# Designing a minibinder for a Verrucomicrobiae PIN domain-containing protein

The target is a PIN domain-containing protein from Verrucomicrobiae.

Target sequence: MKPYFDTSVLIKSYVMEPRSEEAIENINQAGTGFPISHITTLEMTNALQLKVFRNEISQQVASRYLRAFESDIESGYIYYPPHDIGSIFLRAQKLSLDHSTTLGSRSLDILHVASALEFGCDTLITFDQKQERLAKEAGLQTH

Starting binder: MTARERLVARMRRDPESGIELMRRLAEEEGEEFRVALAGPLGQIAYEAVKDSEELREQFRRAYDEVLEQ

All structures and binding effects here are computed estimates that only experiments could confirm.

## 1. L67I

In the binder's helix 4, L67 rests against target V61 and Y65 and makes a backbone hydrogen bond to R64. Does L67I undermine what the incumbent, for now the starting design, does well?

Yes, predicted binding weakens, and no reliable pose emerges. Isoleucine branches closer to the backbone, which may spoil the fit.

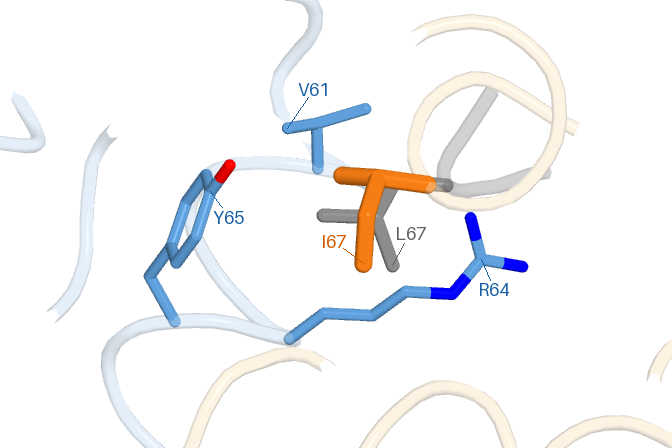
Binder change L67I beside target V61, R64 and Y65, with the old side chain gray, the new one orange and target residues blue. Throughout, dashed lines are the polar contacts of just the one model drawn; only those that persist from model to model count as bonds in the text.

## 2. V66A

The binder's neighboring V66 only grazes target R64. If V66A were made, would binding suffer?

Yes, it is expected to, and the binder's placement becomes uncertain. So faint a contact hardly explains this; valine may instead support the binder's own packing.

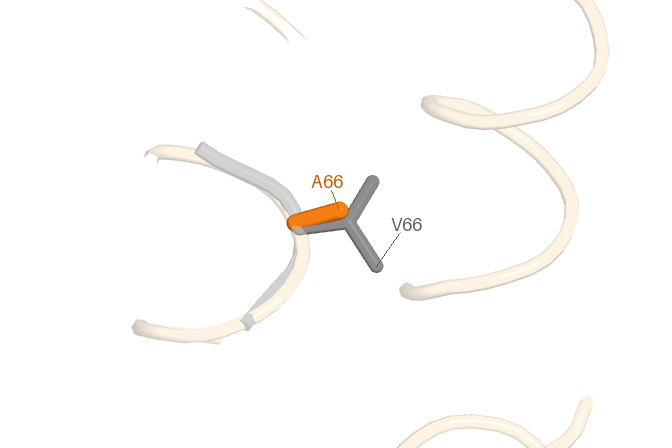
Binder change V66A, with no target residue close enough to draw.

## 3. R34N

In helix 3, binder R34 lies against target R64, although both are positive. True or false: R34N makes a weaker binder?

True, it is predicted to be much weaker, with no dependable pose. Arginine's long side chain may provide packing that outweighs the repulsion, and asparagine is also less suited to a helix.

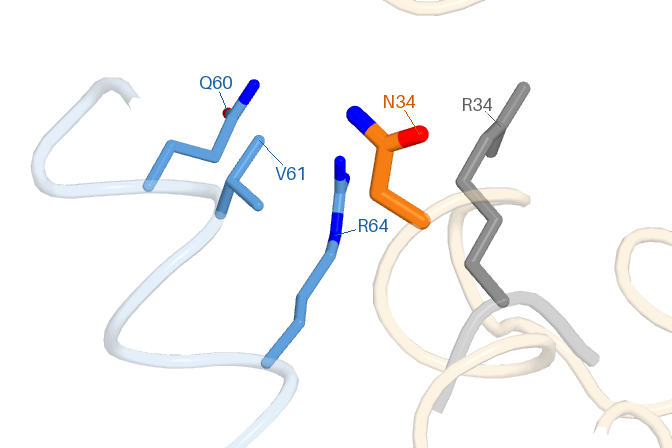
Binder change R34N, laid onto the earlier design's pose, with target Q60, V61 and R64.

## 4. E54A and R61E

Binder E54 and R61, both in helix 4, have no lasting contact with the target. How do E54A and R61E together look for binding?

Unremarkable: predicted binding is about the same, and the incumbent stays. Neither new residue engages the target steadily, which probably explains the tolerance.

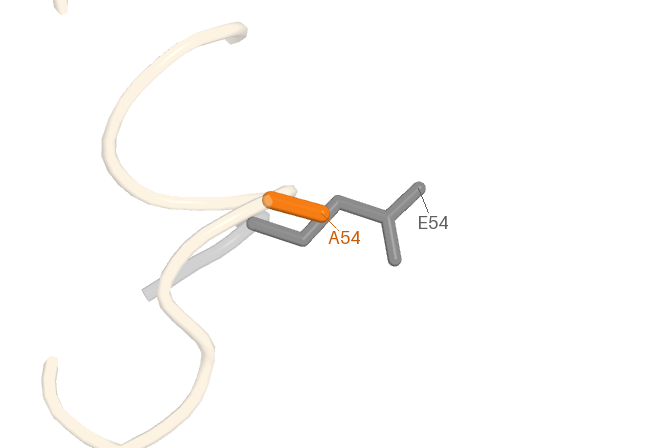
Binder change E54A, with no target residue near enough to show.

## 5. V35F and Q69E

Binder V35, in helix 3, sits against target R67 and A68, while the terminal Q69 makes backbone hydrogen bonds to target Q60 and R64. How do V35F and Q69E alter the interaction?

It is greatly diminished in the prediction, and no trustworthy pose remains. Phenylalanine could be too bulky, or the added charge unwelcome, but the paired changes cannot be judged separately.

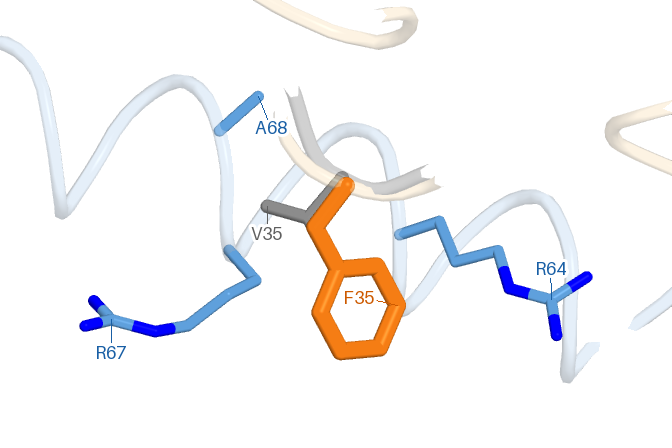
Binder change V35F, laid onto the earlier design's pose, with target R64, R67 and A68.

## 6. V66W

Back at binder V66, which just brushes target R64, does V66W do anything to binding?

Yes, computed binding falls sharply, and the pose is unresolved. With both alanine and tryptophan faring worse, this position seems to need something near valine's size.

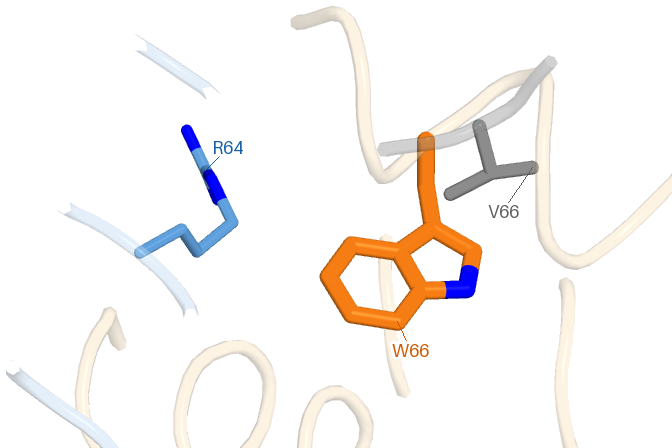
Binder change V66W beside target R64.

## 7. P40R

Binder P40, in helix 3, leans on target D72. Does P40R undermine the incumbent's hold on the target?

No, it builds on it with a large predicted gain, and this variant becomes the incumbent. R40 hydrogen-bonds to target Y77 and packs against it, probably thanks to arginine's reach and polar tip.

Elsewhere, binder Y46 now meets target S20, and binder Y63 bonds to the backbone of target Y14. Binder R60 gains contact with target E17 while losing its bond to the M16 backbone. Removing proline may therefore also let the helices settle differently.

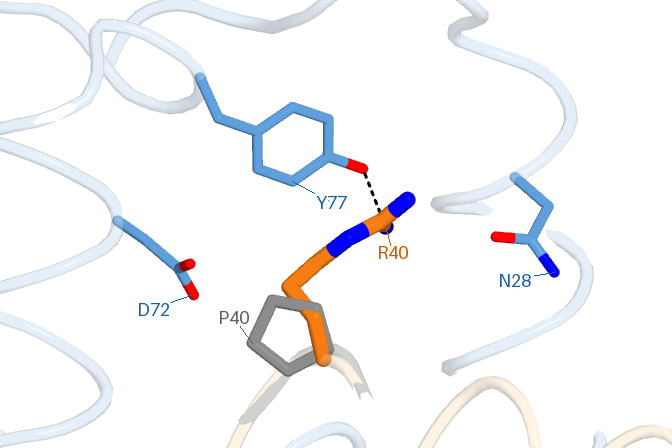
Binder change P40R with target N28, D72 and Y77.

## 8. A38R

Binder A38, also in helix 3, nestles against target R64 and Y65. Would binding suffer with A38R?

Yes, the predicted loss is large, and no convincing pose is found. Arginine likely overfills a tight space while bringing positive charge up to R64.

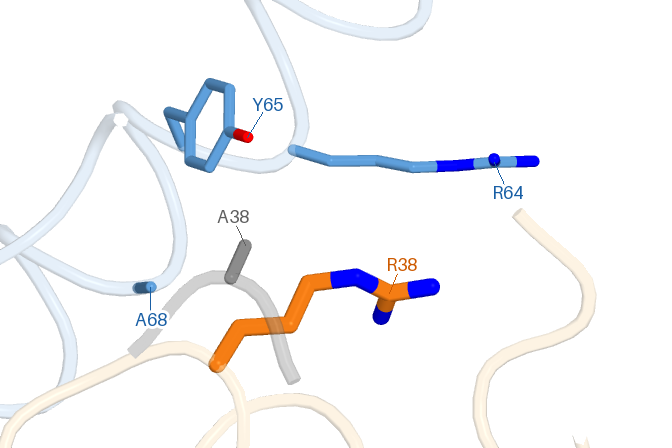
Binder change A38R with target R64, Y65 and A68.

## 9. Q43E

From helix 3, binder Q43 hydrogen-bonds to the backbone of target S13 and touches S13 and I24. True or false: Q43E weakens binding?

True, and by a wide margin in the model. E43 keeps only the I24 contact. Binder E47 picks up packing on I24, but binder R60 loses touch with target M16 and E17. Glutamine's amide can donate a hydrogen bond to a backbone carbonyl, whereas charged glutamate cannot, which likely accounts for the drop.

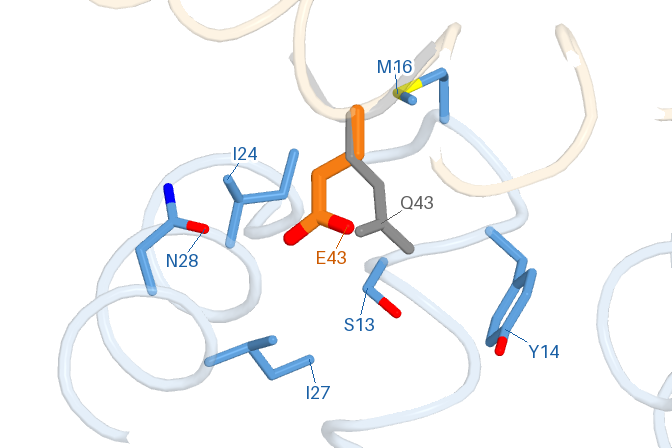
Binder change Q43E with target S13, Y14, M16, I24, I27 and N28.

## 10. L67R

Binder L67 still packs against target V61 and Y65, with its backbone bonded to R64. How does L67R look for binding?

Poor; modelled binding deteriorates. The arginine keeps those contacts, and binder R40 and Q43 gain hydrogen bonds, but binder E31 and A38 stop packing on target R64, as Q43 does on S13. The contacts give no clear explanation. Since isoleucine also fares worse, the site may prefer both leucine's shape and its lack of charge.

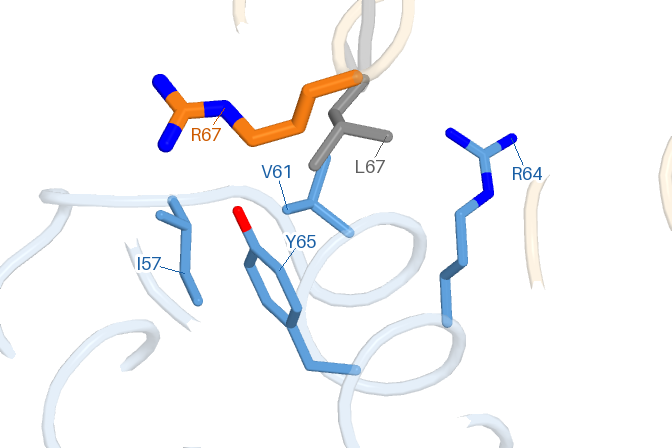
Binder change L67R with target I57, V61, R64 and Y65.

## 11. G39L

Binder G39, in helix 3, makes only glancing contact with target Y14 and A68. How does G39L alter the interaction?

It is expected to be severely diminished, and the binder has no well-defined placement. Glycine probably lets the helix approach closely where a leucine would not fit.

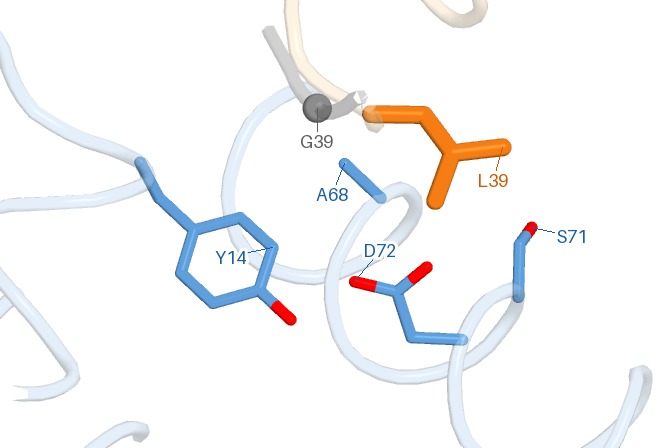
Binder change G39L with target Y14, A68, S71 and D72.

## 12. E47L

Further along helix 3, binder E47 hydrogen-bonds to target N28. Does E47L do anything to binding?

Yes, it strengthens predicted binding, and the change joins P40R in the incumbent. L47 gives up the hydrogen bond and packs on target I24, while binder K50 forms a salt bridge with target E25. The benefit plausibly comes from covering I24 and removing a negative charge near the target's E21 and E25.

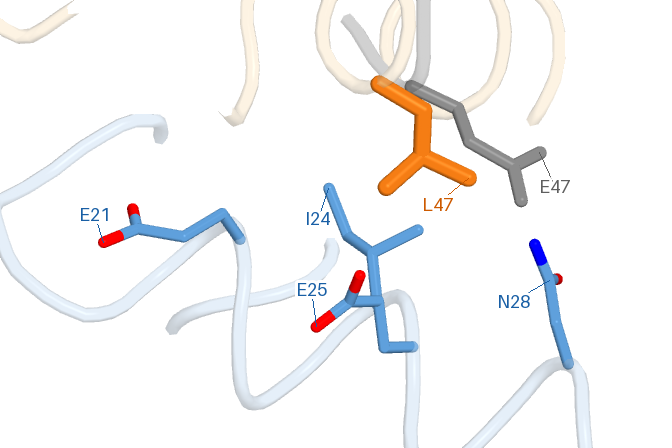
Binder change E47L with target E21, I24, E25 and N28.

## 13. Y63K and Q69N

Binder Y63, in helix 4, bonds to the backbone of target Y14 and lies against M16 and Y65. The backbone of binder Q69 bonds to target Q60 and R64. Do Y63K and Q69N undermine the incumbent?

No, computed binding improves, and both are carried forward. K63 keeps the Y14 bond and Y65 packing but leaves M16, and N69 retains only the R64 bond. Binder Q43 adds a hydrogen bond to target S13, and binder L47 reaches target N28. Meanwhile, the binder loses packing of A38 on R64 and of Y46 on S20, along with R56's salt bridge to E21.

Lysine's flexible, positive tip may suit a backbone carbonyl, but these mixed shifts do not explain the gain, and neither change can be credited alone.

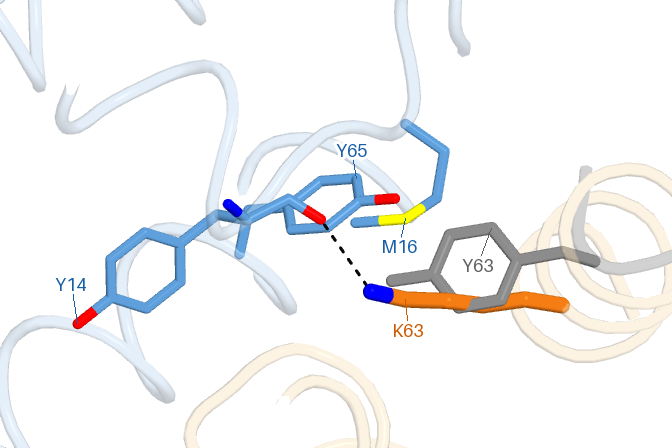
Binder change Y63K with target Y14, M16 and Y65.

## 14. E28D and E68S

Binder E28, in helix 2, has no persistent target contact, while binder E68, in helix 4, hydrogen-bonds to target S58 and touches V61. If E28D and E68S were made, would binding suffer?

No, it is predicted to hold steady, and the incumbent is kept. D28 makes no steady contact either, and S68 merely skims target Q60, V61 and R64. The S58 bond therefore seems dispensable.

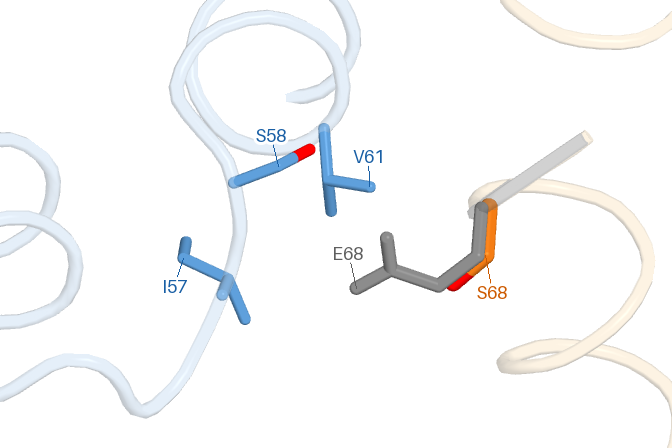
Binder change E68S with target I57, S58 and V61.

## 15. L47R

Binder L47 now packs against target I24 and N28. True or false: L47R makes a weaker binder?

False; predicted binding barely shifts, and leucine stays. R47 keeps both contacts and adds a salt bridge to target E25. Its long hydrocarbon stem apparently substitutes for leucine, while the salt bridge brings no evident net benefit.

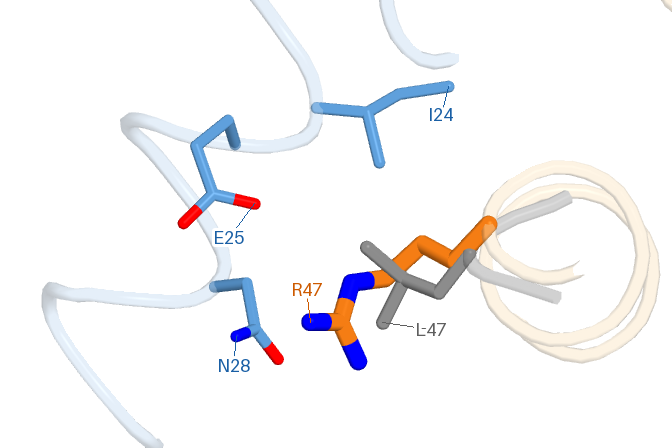
Binder change L47R with target I24, E25 and N28.

## 16. E31M

In helix 3, binder E31 packs on target R64 and forms salt bridges with target R64 and R67. How does E31M look for binding?

Very poor, with a steep predicted decline. M31 has no stable target contact. Binder K50 engages target E21 and Y46 regains S20, but Q43, L47 and R56 each lose an interaction. Neutral methionine cannot pair with the target's arginines, so a likely anchor is gone.

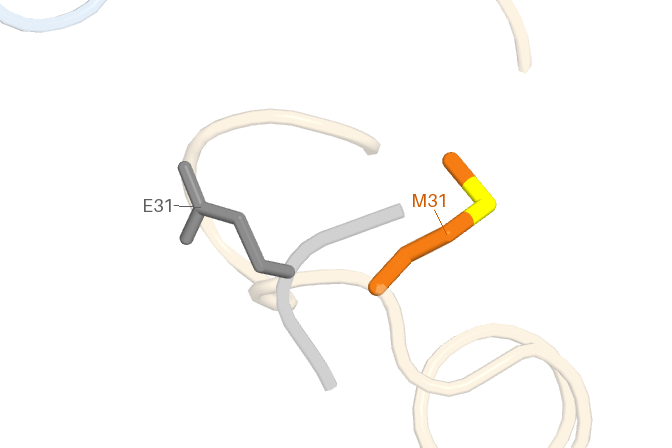
Binder change E31M, with the old binder laid onto the new pose and no target residue close enough to draw.

## What this target wants from a binder

The best design comes from trial 13 and carries P40R, E47L, Y63K and Q69N. It is predicted to bind far better than the start, with a confidently modelled interface.

Final binder: MTARERLVARMRRDPESGIELMRRLAEEEGEEFRVALAGRLGQIAYLAVKDSEELREQFRRAKDEVLEN

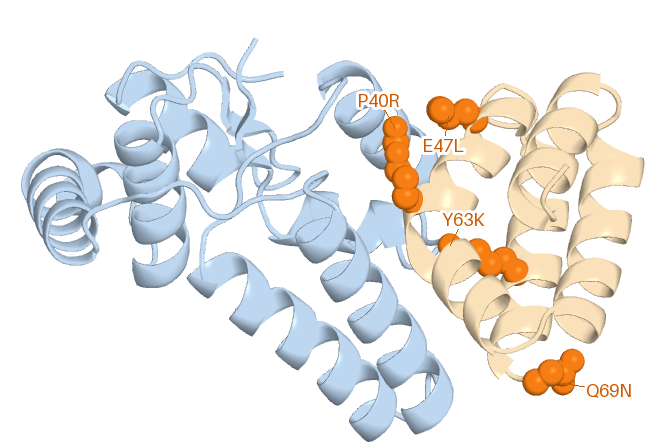
The final complex, with the target pale blue, the binder pale orange and side chains that differ from the start as orange spheres.

Along binder helix 3, the predictions favor an acidic E31 facing target R64 and R67, a long R34 beside R64, and small residues at 38 and 39. They also favor R40 reaching target Y77, the amide of Q43 bonding to the S13 backbone, and leucine or arginine at 47 covering I24. Binder V35 and Y46 add packing, though neither is tested alone.

On helix 4, they favor valine at 66 and leucine at 67, the latter against target V61 and Y65. K63, bonded to the target's Y14 backbone, is favored in combination with N69. Binder positions 28, 54, 61 and 68 appear tolerant of the paired changes tried.

The predictions argue against bulk at 38, 39 or 66 and possibly 35, shortening 34 or 66, neutralizing 31, placing an acid at 43 or 47, and swapping L67 for isoleucine or arginine.